Engineer: The target is a GntR family transcriptional regulator: MTSSAPVWPAELFKDLDRNGPVPLYFQVAQCLEDGIRDGVLPPGTRLENEISLAKRLSVSRPTVRRAIQEVVDKGLLVRRRGVGTQVVQSHVTRPVELTSFYNDLKNANLDPKTEVLEHRLLAANSTIAEKLGVSVGDEVLFIRRIRSAGDTPVAILENHIPPAFNDITREELEDGGMYDALRRRGVDLKIANQKIGARRAVGDESRLLHVDDGGPLLTVERVALDNSGQVIELGNHCYRPDMHNFETTLVGR

The starting design is a 93-residue minibinder: GILDDYADHVDENIEDMFEAYESGSDDDSIFTDNKNLDLVIRNGRLYVVLRDGDDALIAGADLRDLGIETKEELRELTLSVILIVIFDVVSGI

Folding the sequences together gives this model.
Amino acid sequence: MTSSAPVWPAELFKDLDRNGPVPLYFQVAQCLEDGIRDGVLPPGTRLENEISLAKRLSVSRPTVRRAIQEVVDKGLLVRRRGVGTQVVQSHVTRPVELTSFYNDLKNANLDPKTEVLEHRLLAANSTIAEKLGVSVGDEVLFIRRIRSAGDTPVAILENHIPPAFNDITREELEDGGMYDALRRRGVDLKIANQKIGARRAVGDESRLLHVDDGGPLLTVERVALDNSGQVIELGNHCYRPDMHNFETTLVGR
Amino acid sequence: GILDDYADHVDENIEDMFEAYESGSDDDSIFTDNKNLDLVIRNGRLYVVLRDGDDALIAGADLRDLGIETKEELRELTLSVILIVIFDVVSGI
């Protein structure tokens, strides 16, 4: 029985980006999560049915269904047979353990190794400053690393870190990952969107990755944000395009 | 193992994924496995979504910009992107 339940306002979903870096279903899910978190959709609210919502958003029903399932999996919505989907009336419980999935990934025998090639402070140029949301000339940390699977180099990782976290040490990067170093400094990472591209190897990349001069590479551009939407890291990586073809640890045995 | 499972998932869906790519649909075509991986095709783009708890790593590729014209090219790219995302998770970036 509905009484005074809010109608989902169209404005909740007006920022969907059909040409952007994330799938539509993920964007719809984020809008639902935000509406619940911000109190626009209070506990106990019944969700508009999938057909109606799909029409209002001009997306397919499977897209809406997957979006709703995403939010259900996070414990913010619950499906009730004969009633529909409803905002959870009690506190959300969080996973308390690493899953077997995480253990399965670690047991994939990838044997990741990292060598830090460069670790230096530099003055941000206009491009880096714009992307990091800092001023031109601000002191940012530039990091360049080779990452290997076992003995095989697979990627060159280049990162720019804003001034607030430019004290990450070479030793931290040798002992652990970039995101562990950021988390130790209290950064609560929220979103890491990655754009895949391609280009030819330049400079010392062919030597470092053991690929042909001018050979093709896959590229990754990453912008990492904290919970407030501040950029905390820019990644510009390149990868061997043939990682899955290795007989060795990259694809399993 | 899990890498073989992801490769099987790609192989099971590659025909439909390529058809979705060719169609140019501006809505998500979603290929979900039982675990933590979604493969999505929309408007000439591939998205790989890998979940680790409440966190998600998303990698997107413009297939036309990358010159993808065949199912085998799509398959190879998809596997490469999956491994890139997995390697980031395992290594802690």
């Amino acid at each position: 029985m509905t009484s005074s339940a809010p109608v989902w306002p169209a404005e909740l979903f007006k920022d969907l980006d059909r040409n952007g870096p994330v799938p539509l279903y993920f964007q719809v899910a984020q809008c639902l999560e935000d509406g619940i978190r911000d109190g626009v959709l209070p506990p106990g609210t019944r969700l508009e049915n999938e057909i109606s919502l799909a029409k209002r958003l001009s997306v397919s029903r499977p897209t809406v269904r997957r979006a709703i399932q995403e939010v259900v999996d996070k414990g913010l919505l619950v499906r009730r047979r004969g009633v529909g989907t409803q905002v959870v009336q009690s506190h959300v419980t969080r996973p308390v353990e690493l899953t077997s999935f995480y253990n399965d990934l670690k047991n994939a025998n990838l044997d990741p190794k990292t060598e830090v090639l460069e670790h230096r402070l530099l003055a941000a140029n206009s491009t880096i400053a714009e992307k990091l949301g800092v001023s031109v000339g601000d002191e940012v940390l530039f990091i360049r690393r080779i990452r290997s699977a076992g003995d095989t180099p697979v990627a060159i990782l280049e990162n720019h870190i804003p001034p607030a976290f430019n004290d990450i040490t070479r030793e931290e990067l040798e002992d652990g990952g970039m995101y562990d170093a950021l988390r130790r400094r209290g950064v609560d990472l929220k979103i890491a969107n990655q754009k895949i591209g391609a280009r030819r190897a330049v400079g010392d990349e062919s030597r470092l990755l053991h690929v042909d001069d001018g050979g093709p590479l896959l590229t990754v551009e990453r912008v990492a944000l904290d919970n407030s939407g501040q950029v905390i890291e820019l990644g510009n990586h390149c990868y061997r395009p043939d990682m899955h073809n290795f007989e060795t640890t990259l694809v399993g045995r | 193992g899990i890498l073989d499972d992801y490769a099987d998932h790609v192989d099971e869906n590659i025909e439909d994924m390529f058809e979705a790519y060719e169609s140019g649909s501006d809505d998500d075509s979603i290929f979900t496995d039982n675990k933590n991986l979604d493969l999505v095709i929309r408007n000439g783009r591939l998205y790989v979504v890998l979940r680790d708890g409440d966190d998600a790593l998303i990698a997107g590729a413009d297939l036309r910009d990358l010159g993808i014209e065949t199912k085998e090219e799509l398959r190879e790219l998809t596997l490469s992107v999956i491994l890139i995302v997995i390697f980031d998770v395992v290594s802690g970036i």

How does it sit?

Analyst: Its fourth strand pairs with the target's backbone at Q194 and I196, while its other strands cover target P23 and Y25. Its second helix runs past target H244, Y239 and L105, and its first meets target F101. Every structure here is predicted, and every binding verdict is computed from those structures rather than measured.

Engineer: The first step is R45→K, in strand 3, where arginine grazes target G20 and P21. Does the variant hold on more tightly?

Analyst: Seemingly not; its predicted grip stays similar. Lysine only brushes target N19, so this position probably contributes little. The start remains our working design.

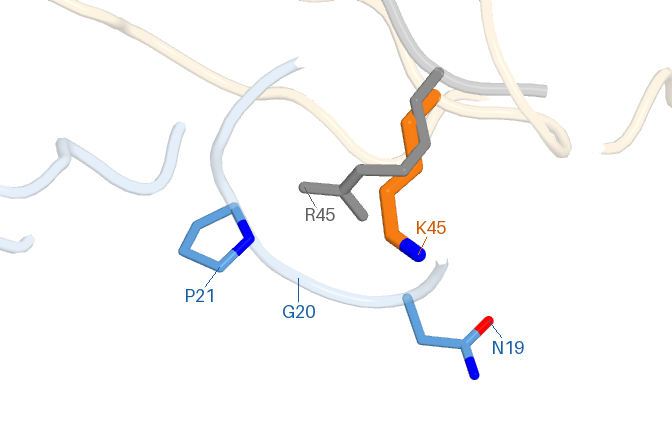
R45→K near target N19, G20 and P21, with the old side chain gray, the new one orange and target residues blue. Only one of the repeated predictions is pictured each time, with dashes for its possible hydrogen bonds; some don't hold up in repeat predictions, and the text doesn't count them.

Engineer: Binder A56, in strand 4, rests on target F26, and V90, in helix 2, on target L105 and P112. True or false: A56→S with V90→I would favor binding.

Analyst: False; predicted binding is about the same. Both keep their partners, and isoleucine adds target L110, though binder I84 leaves target L218. These modest substitutions appear tolerated, but neither is kept.

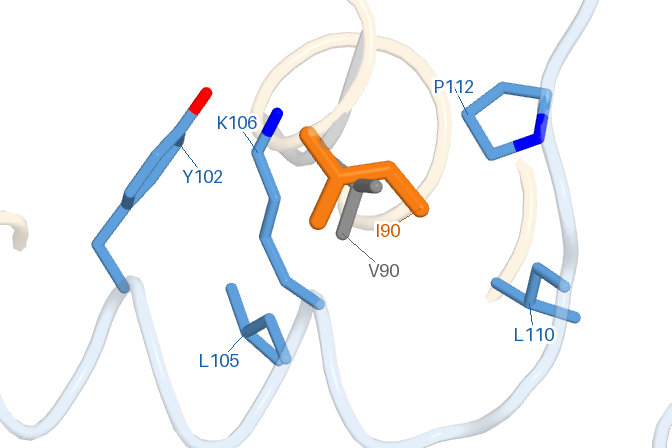
V90→I among target L105, L110 and P112.

Engineer: D4→P replaces a helix 1 aspartate that skims target V251. Is this variant worse at binding than the working design?

Analyst: No, they're predicted to be comparable. Proline lies against target R253, and a helix's first turn often accommodates its ring. D4 stays.

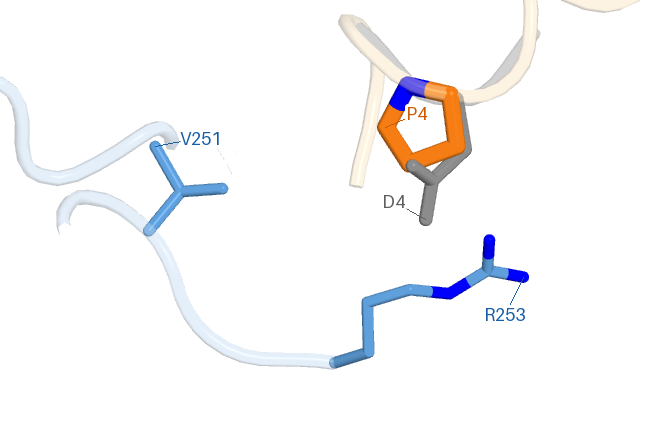
D4→P beside target V251 and R253.

Engineer: In helix 2, I84 contacts target L218 and Y239, and V90 contacts target L105 and P112. Weaker or stronger: the binder with I84→N and V90→D?

Analyst: Far weaker in the prediction, so both are dropped. The binder cannot be placed reliably, leaving its new contacts unknown. Burying polar groups in hydrophobic patches is probably costly, though neither mutation is tested alone.

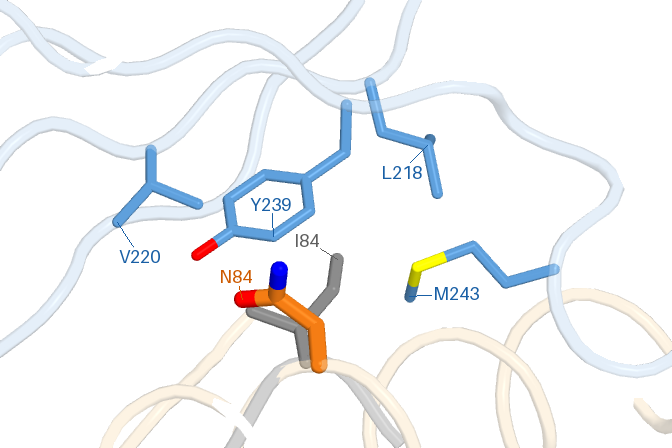
I84→N, overlaid on the earlier design's pose, near target L218, V220, Y239 and M243.

Engineer: A56→W changes the alanine on target F26, and L66→Q a loop leucine against target G197 and A198. Does this pair tighten the hold?

Analyst: Seemingly not; the modelled grip loosens, and the pair is discarded. Tryptophan still meets F26, but glutamine only skims target I196 and G197, and helix 2 loses contacts with target P241 and L218. Lost leucine packing or tryptophan's bulk could be responsible.

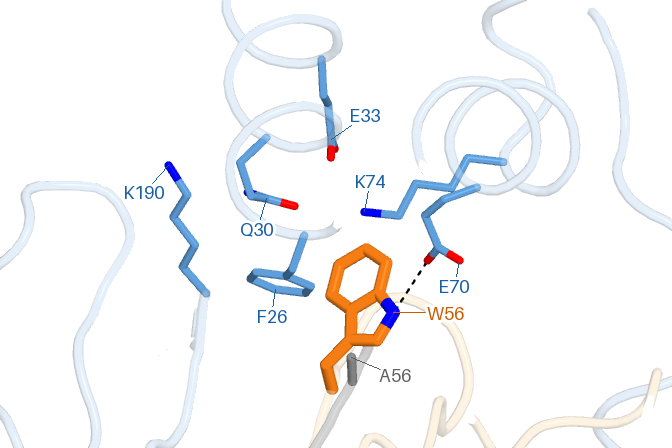
A56→W near target F26, Q30 and K190.

Engineer: Binder loop residue N36 touches target F101. D88, in helix 2, forms a salt bridge with target R222 and a hydrogen bond with Y239. True or false: N36→M with D88→I would favor binding.

Analyst: False; it is predicted to disfavor binding greatly, so neither stays. Methionine shifts to target L98, isoleucine loses both polar bonds, and helix 1 loses target L105 and A108. Leaving R222 without its charge partner is a plausible cause, though not an isolated one.

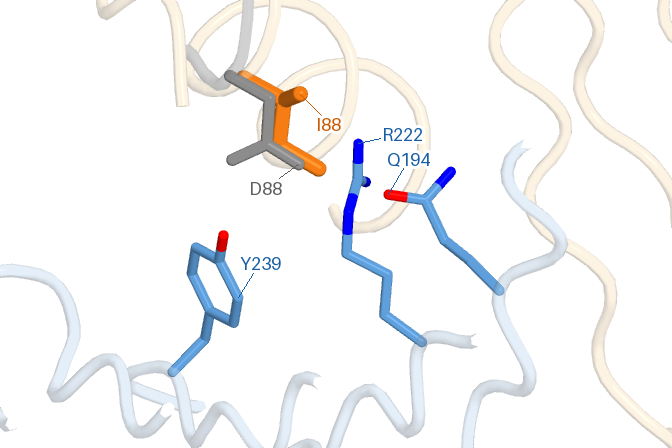
D88→I facing target Q194, R222 and Y239.

Engineer: D52→E alters a strand 3 residue with no steady partner, and L66→Y the leucine on target G197 and A198. Is this variant a worse binder?

Analyst: Yes, far worse by prediction, and it is set aside. Yet glutamate reaches target L98 and F101, while tyrosine keeps the leucine's partners, hydrogen-bonds to G197's backbone and adds target L218. The contacts don't explain the drop.

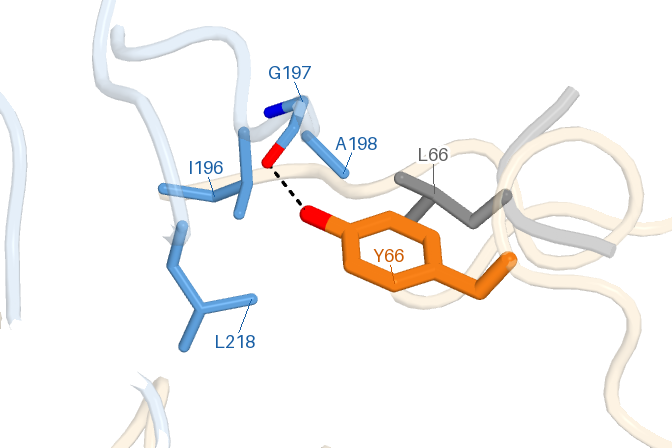
L66→Y beside target G197, A198 and L218.

Engineer: In strand 4, A59 sits on target I196. Weaker or stronger with A59→Y?

Analyst: Neither, as computed, so alanine remains. Tyrosine spreads across target Q194, I196 and V220. There seems to be room for a ring, but little reward.

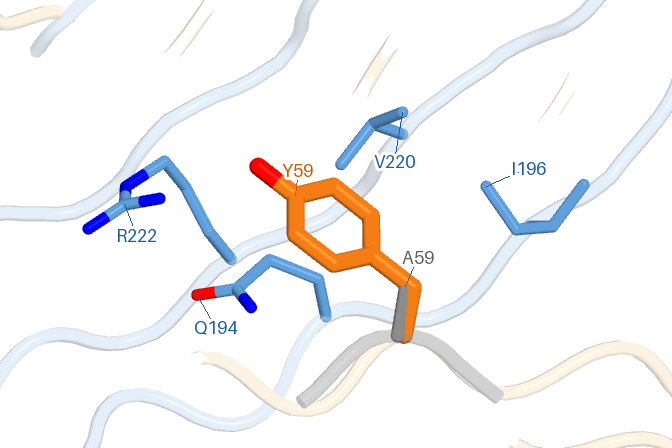
A59→Y against target Q194, I196 and V220.

Engineer: G92→Y replaces a glycine in the binder's tail, lightly touching target G177, M178 and Y179. Does it hold on more tightly?

Analyst: Seemingly not; its predicted grip loosens, so glycine stays. Tyrosine nestles among target M178, Y179, L189 and I191 and hydrogen-bonds to R222 and E233. However, helix 1 loses contacts with target F101, L105 and A108, suggesting that fitting the ring disturbs packing elsewhere.

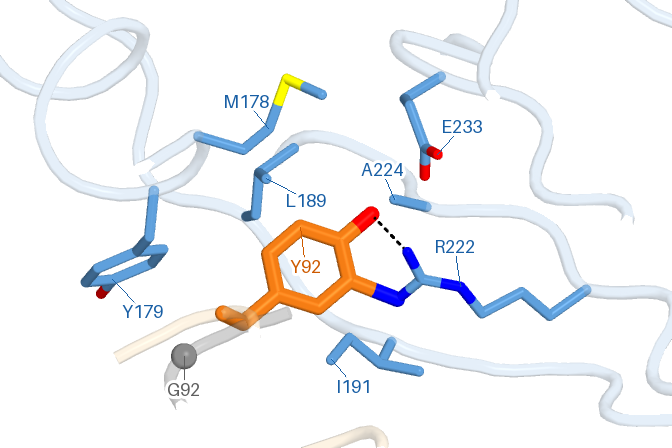
G92→Y among target M178, Y179, R222 and E233.

Engineer: G60, in strand 4, pairs with the backbone of target Q194 and I196. L83, in helix 2, leans on target M243 and H244. True or false: G60→E with L83→M would favor binding.

Analyst: True in the prediction, and this becomes the working design. Glutamate preserves the pairing and reaches target P21, while methionine trades H244 for target F246. Replacing flexible glycine may steady the strand, or methionine may fit better; their shares can't be separated.

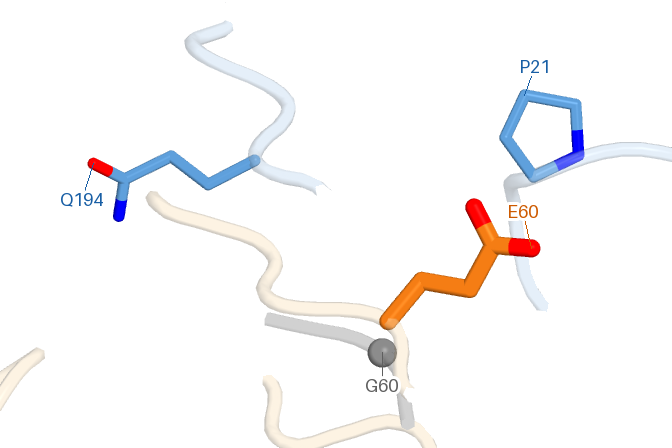
G60→E near target P21 and Q194.

Engineer: N36→V and N43→S change loop asparagines that respectively touch target F101 and hydrogen-bond to target N19. Is this worse at binding than the new working design?

Analyst: No, they're comparable as modelled, and neither mutation carries forward. Valine keeps F101, while serine gives up the hydrogen bond, which therefore looks dispensable.

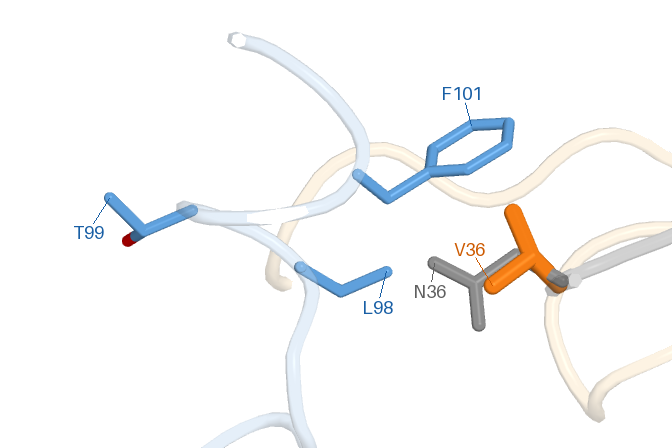
N36→V beside target L98, T99 and F101.

Engineer: N36→Q changes that same contact with target F101, and D54→E a loop residue grazing target K74. Weaker or stronger?

Analyst: Neither, by prediction. Glutamine still meets F101 and glutamate still grazes K74, so slightly longer side chains apparently offer little. The working design stands.

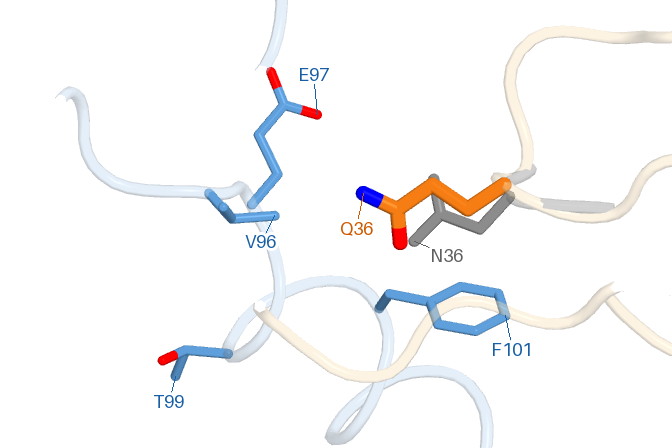
N36→Q near target V96, E97, T99 and F101.

Engineer: R42, in strand 2, hydrogen-bonds to the backbone of target R18, G20 and V22 and lies against R18 and L24. Does R42→E give a tighter hold?

Analyst: Seemingly not; the computed grip stays similar, and arginine is retained. Glutamate bonds to L24's backbone instead, while binder N43 and R45 gain hydrogen bonds nearby, perhaps compensating.

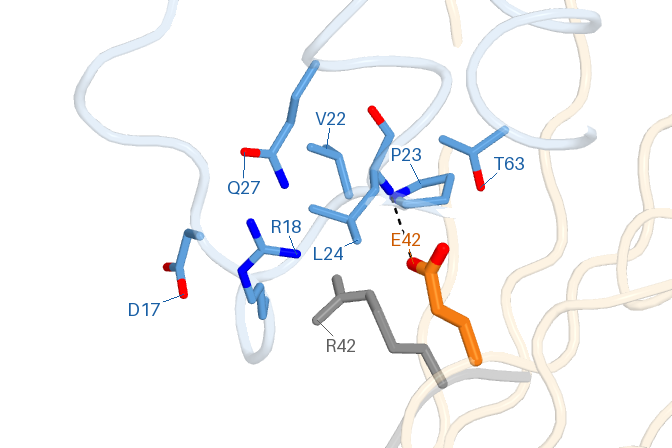
R42→E beside target R18, V22 and L24.

Engineer: A59→V changes the alanine on target I196, and S80→E a helix 2 serine hydrogen-bonded to target H244. True or false: together they would favor binding.

Analyst: False; they are expected to disfavor it, and both are dropped. Valine adds target Q194. Glutamate presses against target L218 and P241 through M243, bonding to the backbone of M243 and H244. Since position 59 tolerates tyrosine, burying glutamate's charge is the likelier cost, though unproven.

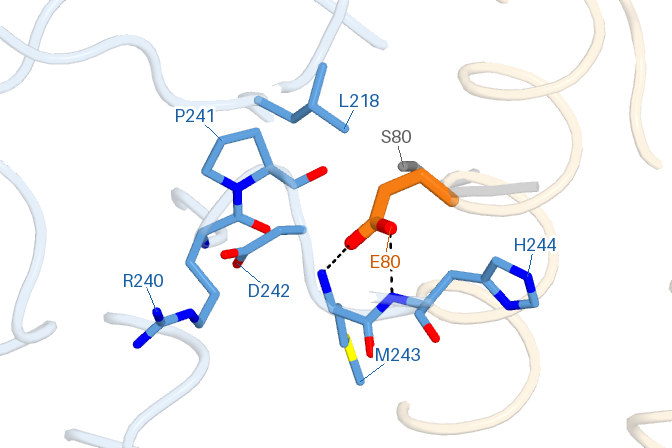
S80→E among target L218, P241, M243 and H244.

Engineer: E76→K reverses a charge in helix 2, against target H244. Does that variant bind worse?

Analyst: No, the predictions are comparable, so E76 stays. Lysine also rests on H244, suggesting that the sign of the charge matters little here.

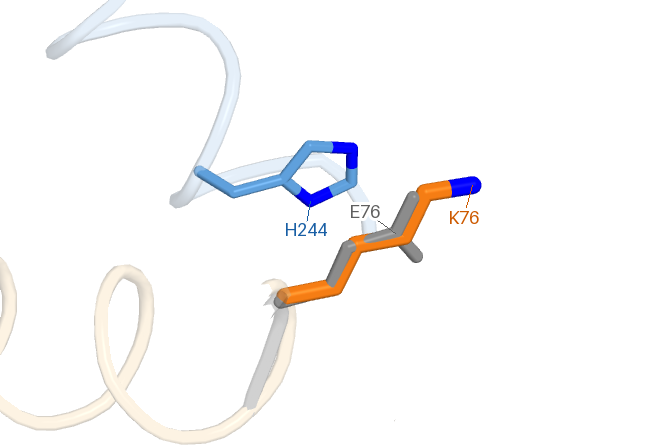
E76→K beside target H244.

Engineer: D55, in strand 4, has no lasting target contact. Weaker or stronger with D55→F?

Analyst: Stronger, as predicted, and it joins the working design. Phenylalanine settles against target Y179 and L189 through A192. The ring probably buries a largely hydrophobic patch that aspartate leaves unused, and this mutation comes alone, so it earns the credit.

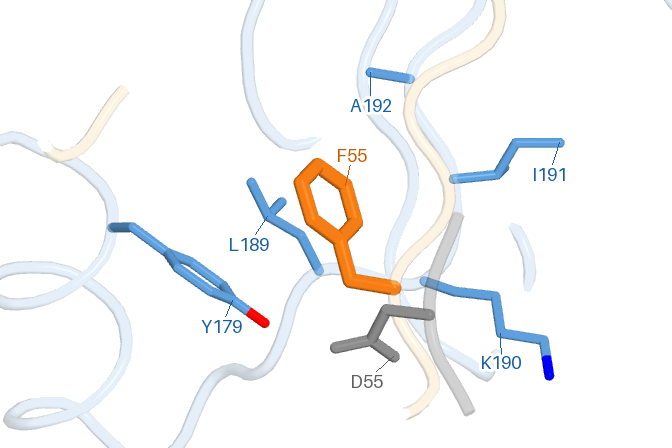
D55→F with target Y179, L189, K190, I191 and A192.

Engineer: Y6→I replaces a helix 1 tyrosine that brushes target F101. Does the variant grip more tightly?

Analyst: Seemingly not; its modelled hold is similar, and tyrosine stays. Isoleucine finds no steady partner, so the position looks peripheral.

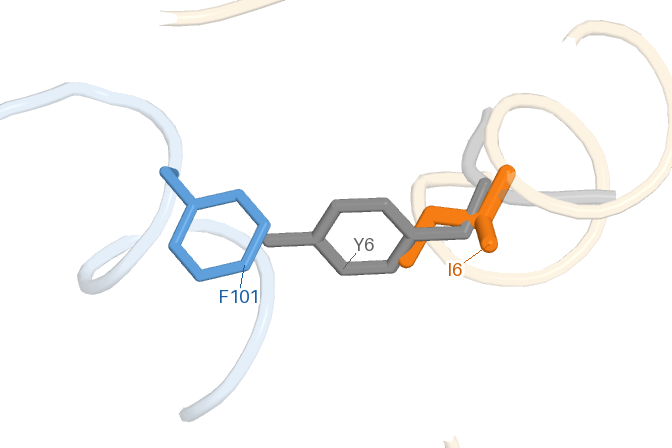
Y6→I near target F101.

Engineer: Which design comes out best overall?

Analyst: The one carrying G60→E, L83→M and D55→F. It is predicted to bind far better than the start, with a confidently modelled interface: GILDDYADHVDENIEDMFEAYESGSDDDSIFTDNKNLDLVIRNGRLYVVLRDGDFALIAEADLRDLGIETKEELRELTLSVIMIVIFDVVSGI

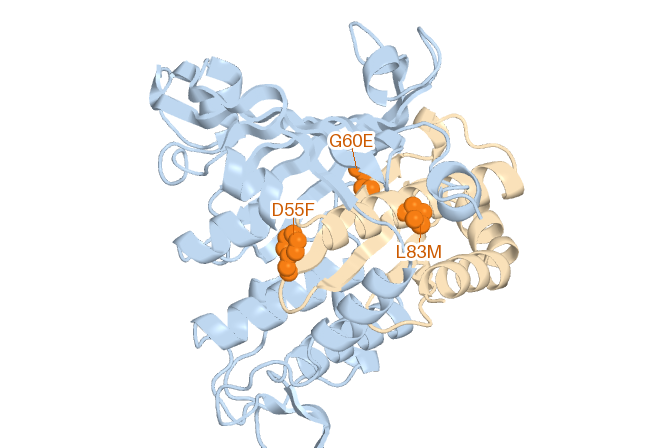
The whole final complex, with the target pale blue, the binder pale orange and the side chains of D55→F, G60→E and L83→M as orange spheres.

Engineer: What does this target want from a binder?

Analyst: The predictions favor a fourth strand paired along target K190 to I196, with an aromatic ring at binder position 55, and E60 together with M83. Helix 2 appears to need hydrophobic side chains at 84 and 90, and an acid at 88 facing target R222. Binder F87 against target P112, and V40 and Y47 around target P23, also carry the modelled interface, though they are never varied.

The predictions disfavor tyrosine at binder position 92. They also disfavor the pairs that make 84 and 90 polar, remove the acid at 88, replace L66 or put glutamate at 80, although companion mutations may share the blame. Extra contacts alone are a poor guide: the favored changes add packing while leaving the main interface in place.